# Designing a minibinder against a lipocalin-like protein

The target is a lipocalin-like domain-containing protein from Puia.

Target sequence: MLVICIAISCSKNNGNGNNNNNADSALIKTNLIVLSAWKYDTSGLDTNNSFTITQGGDTTVVPPCERDDSWTFASNNTGTVNTGTKHCTVGEAQTSSFTWSLSTDTKTLKASFNPVLQSGVTILKLDSTHFWVYRDSTYLGVNYRYIVELKH

Starting binder: NKEEEREKKIKKAKELIKELDEEEKFLEERRKKRPGDPRSIDSYLIQAIRFEKLALRHIIKELKAQ

Predicted complex (target, then binder):
Amino acid sequence: MLVICIAISCSKNNGNGNNNNNADSALIKTNLIVLSAWKYDTSGLDTNNSFTITQGGDTTVVPPCERDDSWTFASNNTGTVNTGTKHCTVGEAQTSSFTWSLSTDTKTLKASFNPVLQSGVTILKLDSTHFWVYRDSTYLGVNYRYIVELKH
Amino acid sequence: NKEEEREKKIKKAKELIKELDEEEKFLEERRKKRPGDPRSIDSYLIQAIRFEKLALRHIIKELKAQ
């Protein structure tokens, strides 16, 4: 059975707080997130703390049947996953619902559809065309970061 | 002994990769039997396992370079 925790969740996000006007930041980020559907672009590891993908995980991690998924976020903290035209299994549903939230400091995103997102990821870049997130981890004394980049 | 500790870490990472390989195979077979929920939870669990293996391979590489 699934005995191993998702090892990425064994590391904490950074503790650097930001006491800016969180209500304004939350409104701005929410408006950007809900603007339109997001799709997978690319993902991988940052192995040298550059905040860029230095070792890709595309074909080995996200198979073709999952790459045309789209995520529509709604301002009431719900959302819909649409599996697109490619299906990983016969009879899988075309859509499903999820919930999501921003942390109080608006730097952490949680979403219910993915085990990694349930534990939280940090927003790396969010604008009208980019939705990039990351998580820092340390295991066996080695630091690494994984990055997921979404697009429209 | 730094060398001994490094070798223990490498062995642990390799053992975890083996365990993750087996869990991935189990989830792939279970996913075939449970086509129900949209984008089954098993698909996202498999993605997470694959990311962890990618990270563990990098960790082994870094430990060997020390």
């Amino acid at each position: 059975m699934l005995v191993i925790c998702i090892a990425i969740s064994c590391s904490k996000n950074n503790g650097n707080g930001n006491n800016n006007n969180n209500a304004d930041s939350a409104l701005i980020k929410t408006n950007l997130i809900v603007l339109s559907a997001w799709k997978y672009d690319t993902s991988g590891l940052d192995t040298n703390n550059s905040f860029t993908i230095t070792q890709g995980g595309d074909t080995t991690v996200v198979p073709p049947c999952e790459r045309d998924d789209s995520w529509t976020f709604a301002s009431n903290n719900t959302g819909t996953v649409n599996t697109g035209t490619k299906h990983c299994t016969v009879g899988e549903a075309q859509t499903s619902s999820f919930t999501w939230s921003l942390s109080t400091d608006t730097k952490t995103l949680k979403a219910s559809f993915n085990p990694v997102l349930q534990s939280g990821v940090t927003i790396l870049k969010l604008d009208s065309t980019h939705f990039w997130v990351y998580r820092d981890s340390t295991y066996l004394g080695v630091n690494y970061r994984y990055i997921v980049e979404l697009k429209h | 002994n730094k060398e001994e500790e490094r070798e223990k870490k490498i062995k642990k990472a390799k053992e975890l990769i083996k365990e993750l390989d087996e869990e991935e195979k189990f989830l792939e077979e279970r996913r075939k039997k449970r086509p129900g929920d949209p984008r089954s939870i098993d698909s996202y669990l498999i993605q997470a396992i694959r990311f962890e293996k990618l990270a563990l391979r990098h960790i082994i590489k870094e430990l060997k370079a020390q």

All structures and changes in binding described here come from prediction, not measurement.

## Along the two helices

Q: Step 1 makes the mutation Glu52Asp in the binder's helix 2. Is binding predicted to be tighter, looser or the same?

A: About the same. Glu52 rests against target Ala7, while the shorter Asp hydrogen-bonds to target Tyr139. Binder Glu23 and Phe26 lose touch with target Met1, perhaps offsetting that bond. The starting design stays.

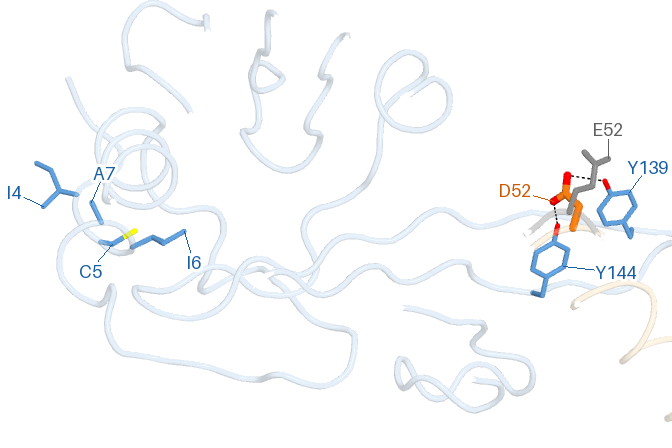
Glu52Asp near target Ala7 and Tyr139, with the old side chain gray, the new one orange and target residues blue. Here and below, any dashes link polar atoms that lie close in one sampled model; the text counts only contacts that most of the models share.

Q: What is the expected outcome of step 2, Gln47Ile in helix 2?

A: Probably unchanged binding. A hydrogen bond to target Glu66 gives way to packing against target Val62, Pro63 and Glu66. The trade appears even, and Gln47 remains.

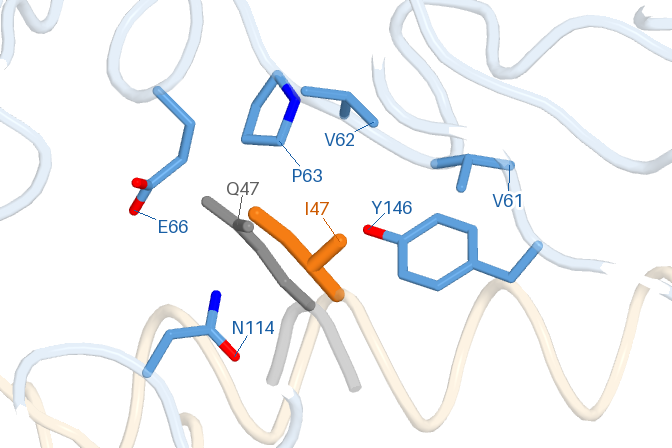
Gln47Ile beside target Val62, Pro63 and Glu66.

Q: How should step 3, Leu16Arg in helix 1, compare with the best design so far?

A: Binding likely improves, and the mutation is kept. Leu16 has no lasting contact with the target, and Arg only grazes target Tyr139. Binder Ala55 gains contact with target Leu45, but such small shifts do not clearly explain the result.

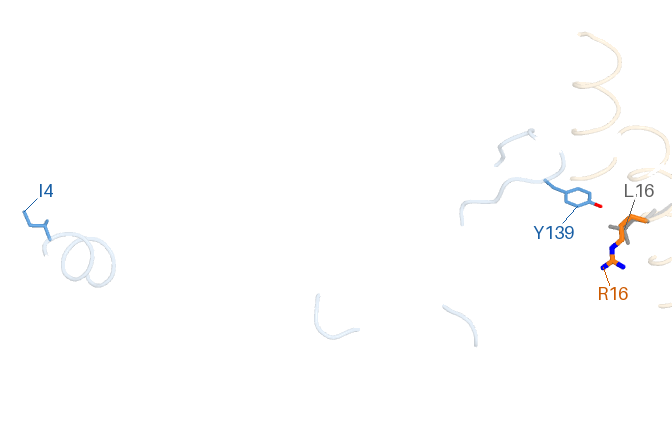
Leu16Arg with target Ile4 and Tyr139.

## The loop between the helices

Q: Would step 4, Ser40Ile in the loop, strengthen the predicted grip?

A: No, it stays roughly where it was. Unlike Ser, Ile settles against target Thr83, Thr95 and Ser96. However, binder Arg39 loses its hydrogen bond to the backbone of target Cys65, which may cancel the benefit. Ser40 stays.

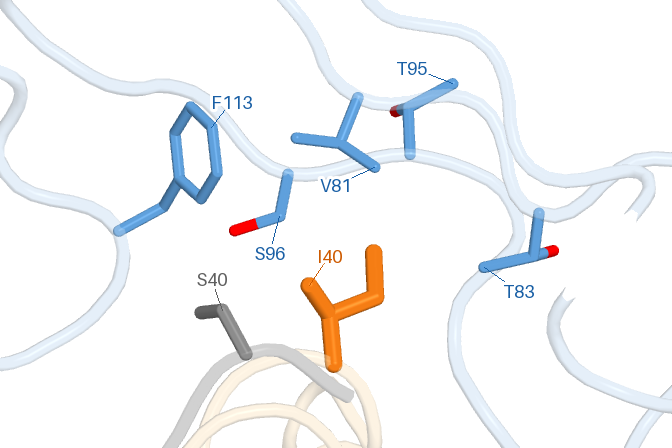
Ser40Ile near target Thr83, Thr95 and Ser96.

Q: How is modelled binding affected by step 5, Pro35Ala in the loop?

A: Hardly at all. Both residues merely brush target Val90 and Gly91, and proline's rigid ring seems dispensable here. The mutation is not adopted.

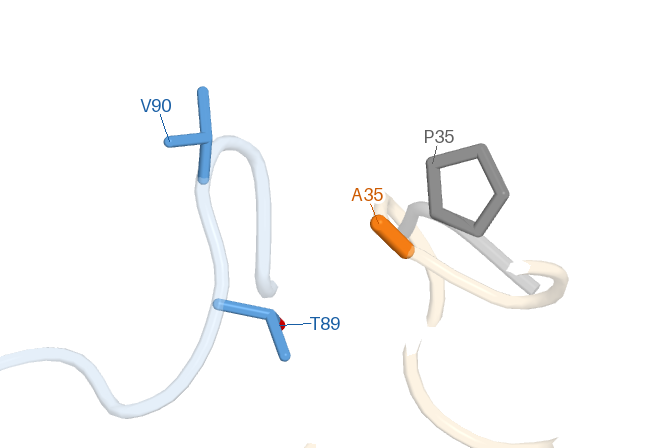
Pro35Ala beside target Thr89 and Val90.

Q: How does step 6, Arg39Ala in the loop, change predicted affinity?

A: It probably leaves it unchanged. Arg39 forms salt bridges with target Asp69 and Glu92, hydrogen-bonds to the Cys65 backbone and lies against Glu66 and Thr83. Ala touches only target Val81. Salt bridges can add little once the cost of shedding water is paid, which may explain this tolerance. Arg39 is retained.

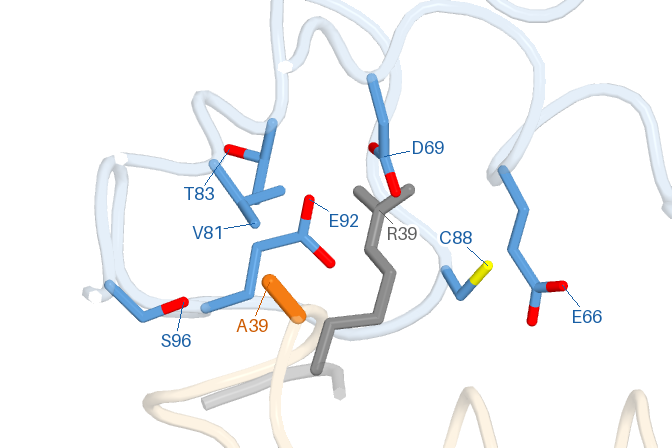
Arg39Ala among target Glu66, Asp69, Val81 and Glu92.

## Helix 1 and the end of helix 2

Q: Step 7 combines Lys9Ile and Arg31Gln, both in helix 1. Is the prediction tighter, looser or the same?

A: Much looser, so both are dropped. Ile9 touches target Leu140 as Lys did, but Gln31 loses arginine's salt bridge to target Glu66 and its contact with Thr89. The missing charge pair is a plausible cause, though neither mutation is tested alone.

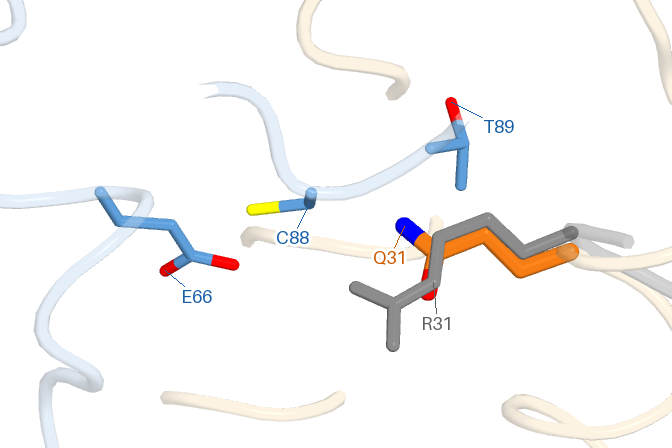
Arg31Gln near target Glu66 and Thr89.

Q: What outcome is expected from step 8, Lys9Val in helix 1 with Ile59Phe in helix 2?

A: Probably greatly diminished binding, and the pair is discarded. Val9 scarcely reaches target Leu140. Ile59 nestles among target Tyr139, Leu140, Val142 and Tyr144, whereas Phe loses both tyrosines. The ring may fit this hydrophobic patch poorly, but either mutation could contribute.

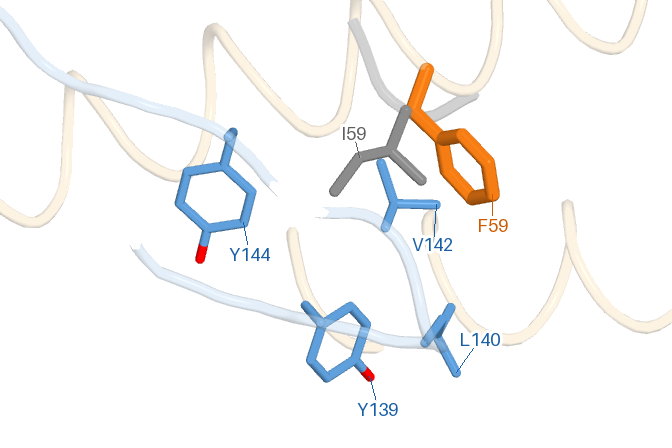
Ile59Phe with target Tyr139, Leu140, Val142 and Tyr144.

Q: How should step 9, Leu63Asn near the end of helix 2, compare with the best design so far?

A: Binding is likely comparable. Leu63 leans on target Val142, and the polar Asn makes no lasting contact, suggesting that this peripheral packing matters little. Leu63 stays.

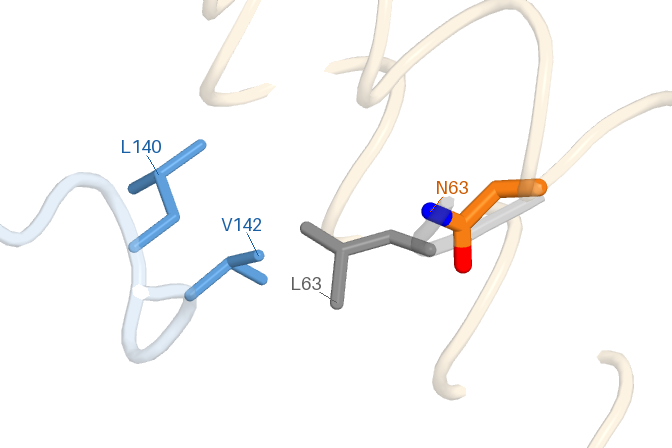
Leu63Asn near target Leu140 and Val142.

Q: Would step 10, Ile59Tyr in helix 2, strengthen the modelled grip?

A: No, it weakens it, and Ile59 stays. Of isoleucine's four target partners, Tyr keeps only Val142. Together with step 8, this suggests that the patch suits a compact, branched side chain better than an aromatic ring.

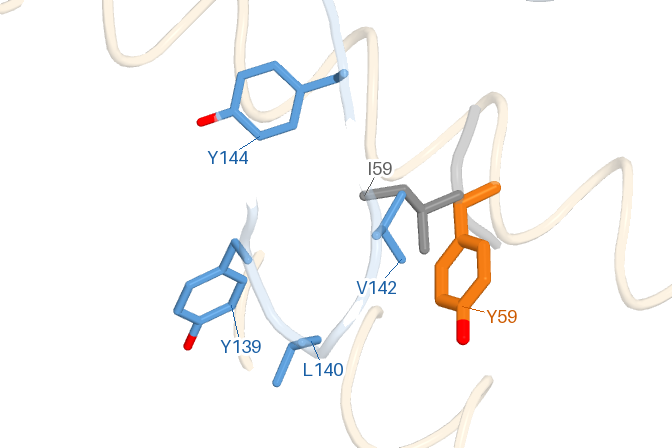
Ile59Tyr with target Tyr139, Leu140, Val142 and Tyr144.

## The middle of helix 2

Q: How is predicted binding affected by step 11, Ser40Gly in the loop with Phe51Met in helix 2?

A: It isn't, really. Neither Ser nor Gly at position 40 holds a contact. Met51 loses target Ser43 but keeps Gly44, Val61 and Tyr146, so a flexible hydrophobic chain seems able to stand in for the ring. Neither mutation is carried forward.

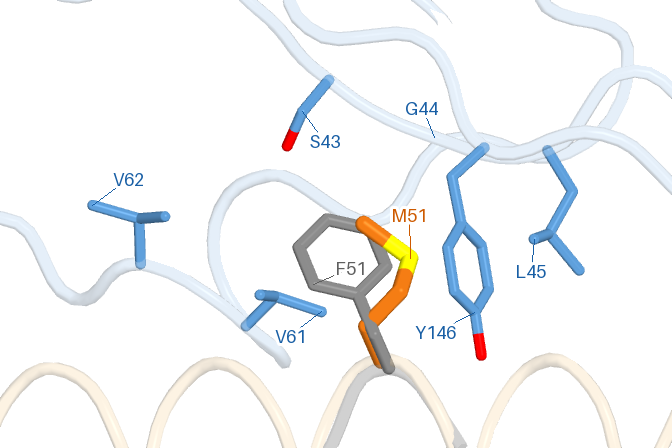
Phe51Met among target Ser43, Gly44, Val61 and Tyr146.

Q: How does step 12, Arg50Lys with Leu56Met in helix 2, change computed affinity?

A: It probably leaves it as it is. Lys50 still lies against target Val61, and Met56 against target Tyr139. Each preserves the old side chain's character, and neither is adopted.

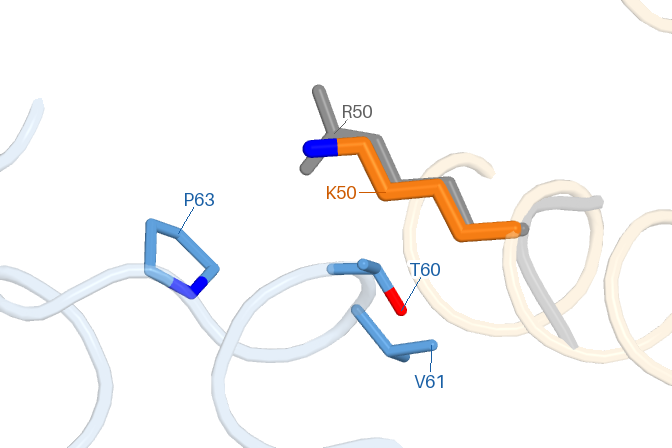
Arg50Lys near target Thr60, Val61 and Pro63.

Q: Is step 13, Leu54Tyr in helix 2, predicted to bind tighter, looser or the same?

A: Looser, so Leu54 remains. Leu touches target Leu45 and Gln55. Tyr packs against target Leu45, Asp58 and Tyr146 and hydrogen-bonds to the backbone of Gln55 and Gly56. Yet binder Pro38, Phe51 and Ala55 each lose a contact, so the larger ring may unsettle its neighbours' fit.

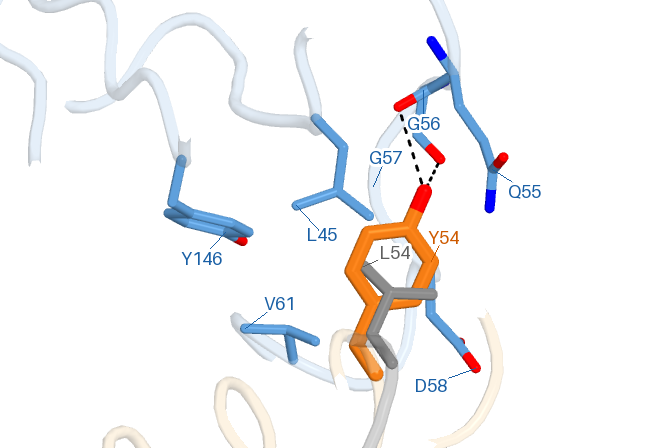
Leu54Tyr among target Leu45, Gln55, Gly56, Asp58 and Tyr146.

## The loop and the face of helix 2

Q: What is the expected outcome of step 14, Tyr44Leu early in helix 2?

A: Probably improved binding, and Leu44 joins Arg16 in the best design so far. Leu gives up tyrosine's hydrogen bond to target Asp69 but still meets target Phe113 and Asn114. The smaller side chain may let the loop settle better: binder Pro38 gains target Thr83 and Glu92, and binder Gly36 shifts its backbone hydrogen bond from target Gly91 to Ala93.

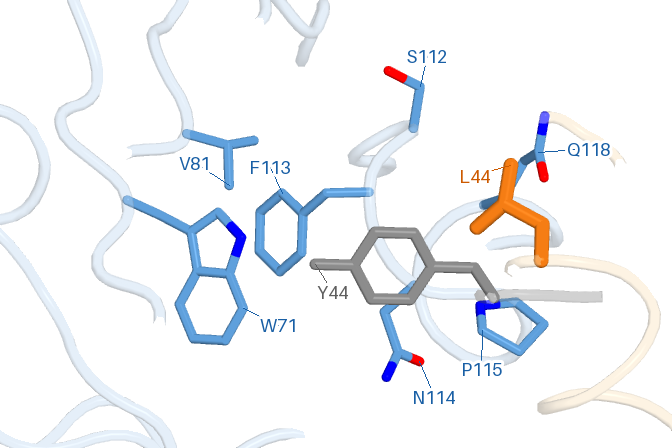
Tyr44Leu near target Phe113, Asn114 and Pro115.

Q: How should step 15, Arg39His in the loop, compare with the best design so far?

A: Binding is likely impaired, and Arg39 stays. His hydrogen-bonds to target Asp69 and touches Val81, but loses both salt bridges. Since Ala is tolerated in step 6, lost charge alone is a poor explanation. The ring may fit awkwardly, or the site may behave differently with binder Leu44 present.

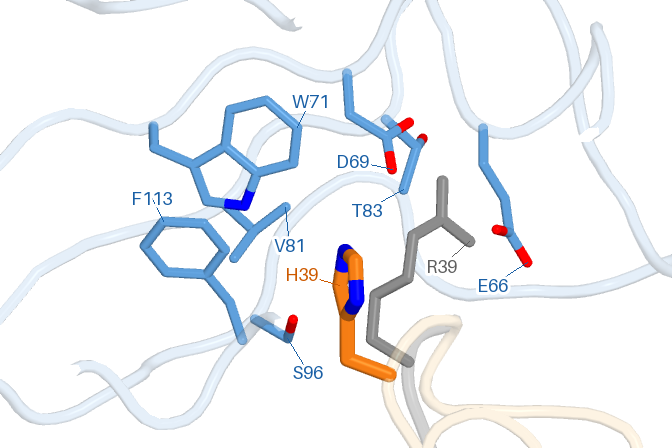
Arg39His among target Glu66, Asp69, Val81 and Thr83.

Q: Would step 16, Phe51Tyr with His58Tyr in helix 2, strengthen the predicted grip?

A: Yes, and both are kept. Tyr51 retains phenylalanine's packing on target Ser43, Val61, Pro115, Val116 and Tyr146, adding a hydrogen bond to Ser43 and a backbone-mediated one with Tyr146. His58 touches target Leu45 and Thr47, while Tyr58 also reaches Gln55, Val142 and Tyr144. Both changes look helpful, but the credit cannot be divided.

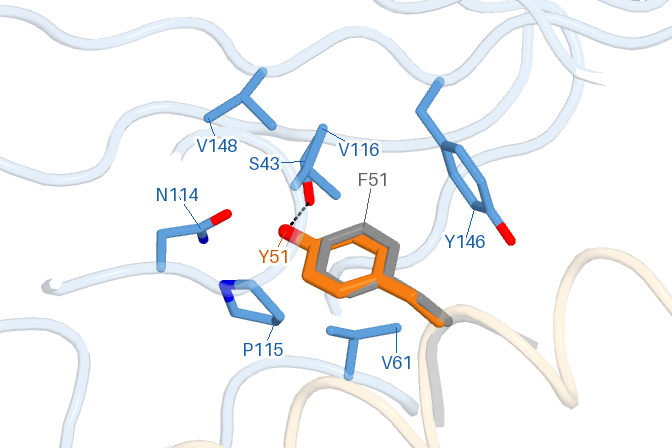
Phe51Tyr among target Ser43, Val61, Pro115, Val116 and Tyr146.

Q: How is modelled binding affected by step 17, Tyr58Asn in helix 2?

A: Very negatively, so Tyr58 stays. Asn replaces all of tyrosine's packing with a hydrogen bond to target Gln55, and binder Tyr51 slips away from target Pro115 and Val116. A broad ring at position 58 appears to help seat the helix.

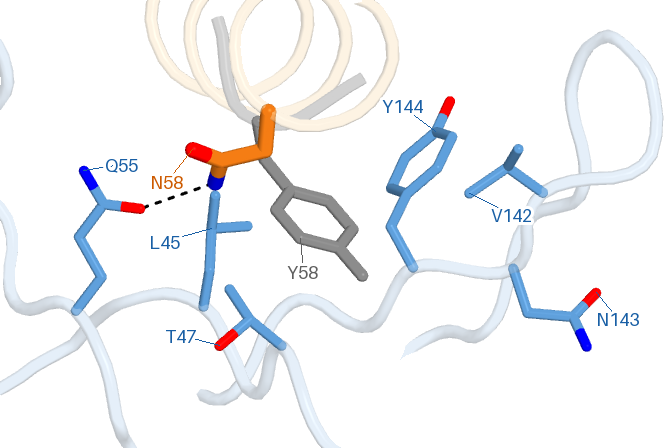
Tyr58Asn with target Leu45, Thr47, Gln55, Val142 and Tyr144.

## What the target wants

The best design comes from step 16 and carries Leu16Arg, Tyr44Leu, Phe51Tyr and His58Tyr. It is predicted to bind far better than the start, with a confidently modelled interface.

Final binder: NKEEEREKKIKKAKERIKELDEEEKFLEERRKKRPGDPRSIDSLLIQAIRYEKLALRYIIKELKAQ

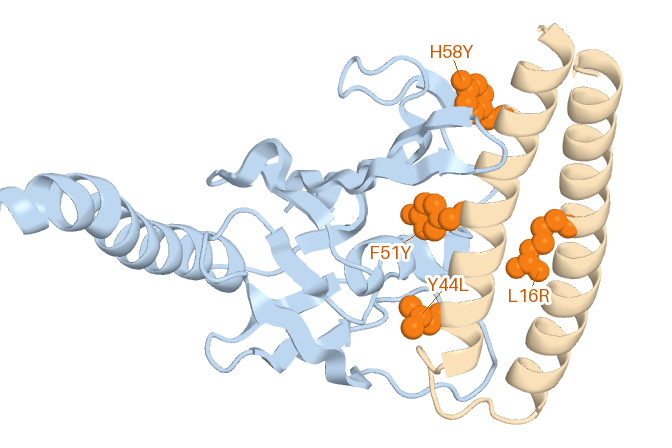
The final complex, with the target pale blue, the binder pale orange and the mutated side chains as orange spheres.

The predictions favor an interface carried by the binder's helix 2. Position 58 wants a large ring spanning target Leu45, Val142 and Tyr144, and position 59 a branched aliphatic chain against target Tyr139, Leu140, Val142 and Tyr144. Position 51 suits a hydrophobic group near target Val61 and Tyr146, with Tyr favored alongside Tyr58. Leucine fares better than tyrosine at both 44 and 54.

Elsewhere in the binder, Arg16 is favored for unclear reasons, and Lys9 and Arg31 are worth keeping, though their separate roles are unresolved. Positions 35, 40, 47, 52 and 63 tolerate the substitutions tried.

The predictions argue against aromatic rings at 59, Tyr at 54, His at 39 and a small polar residue at 58. Extra hydrogen bonds seem to offer little when the surrounding packing suffers.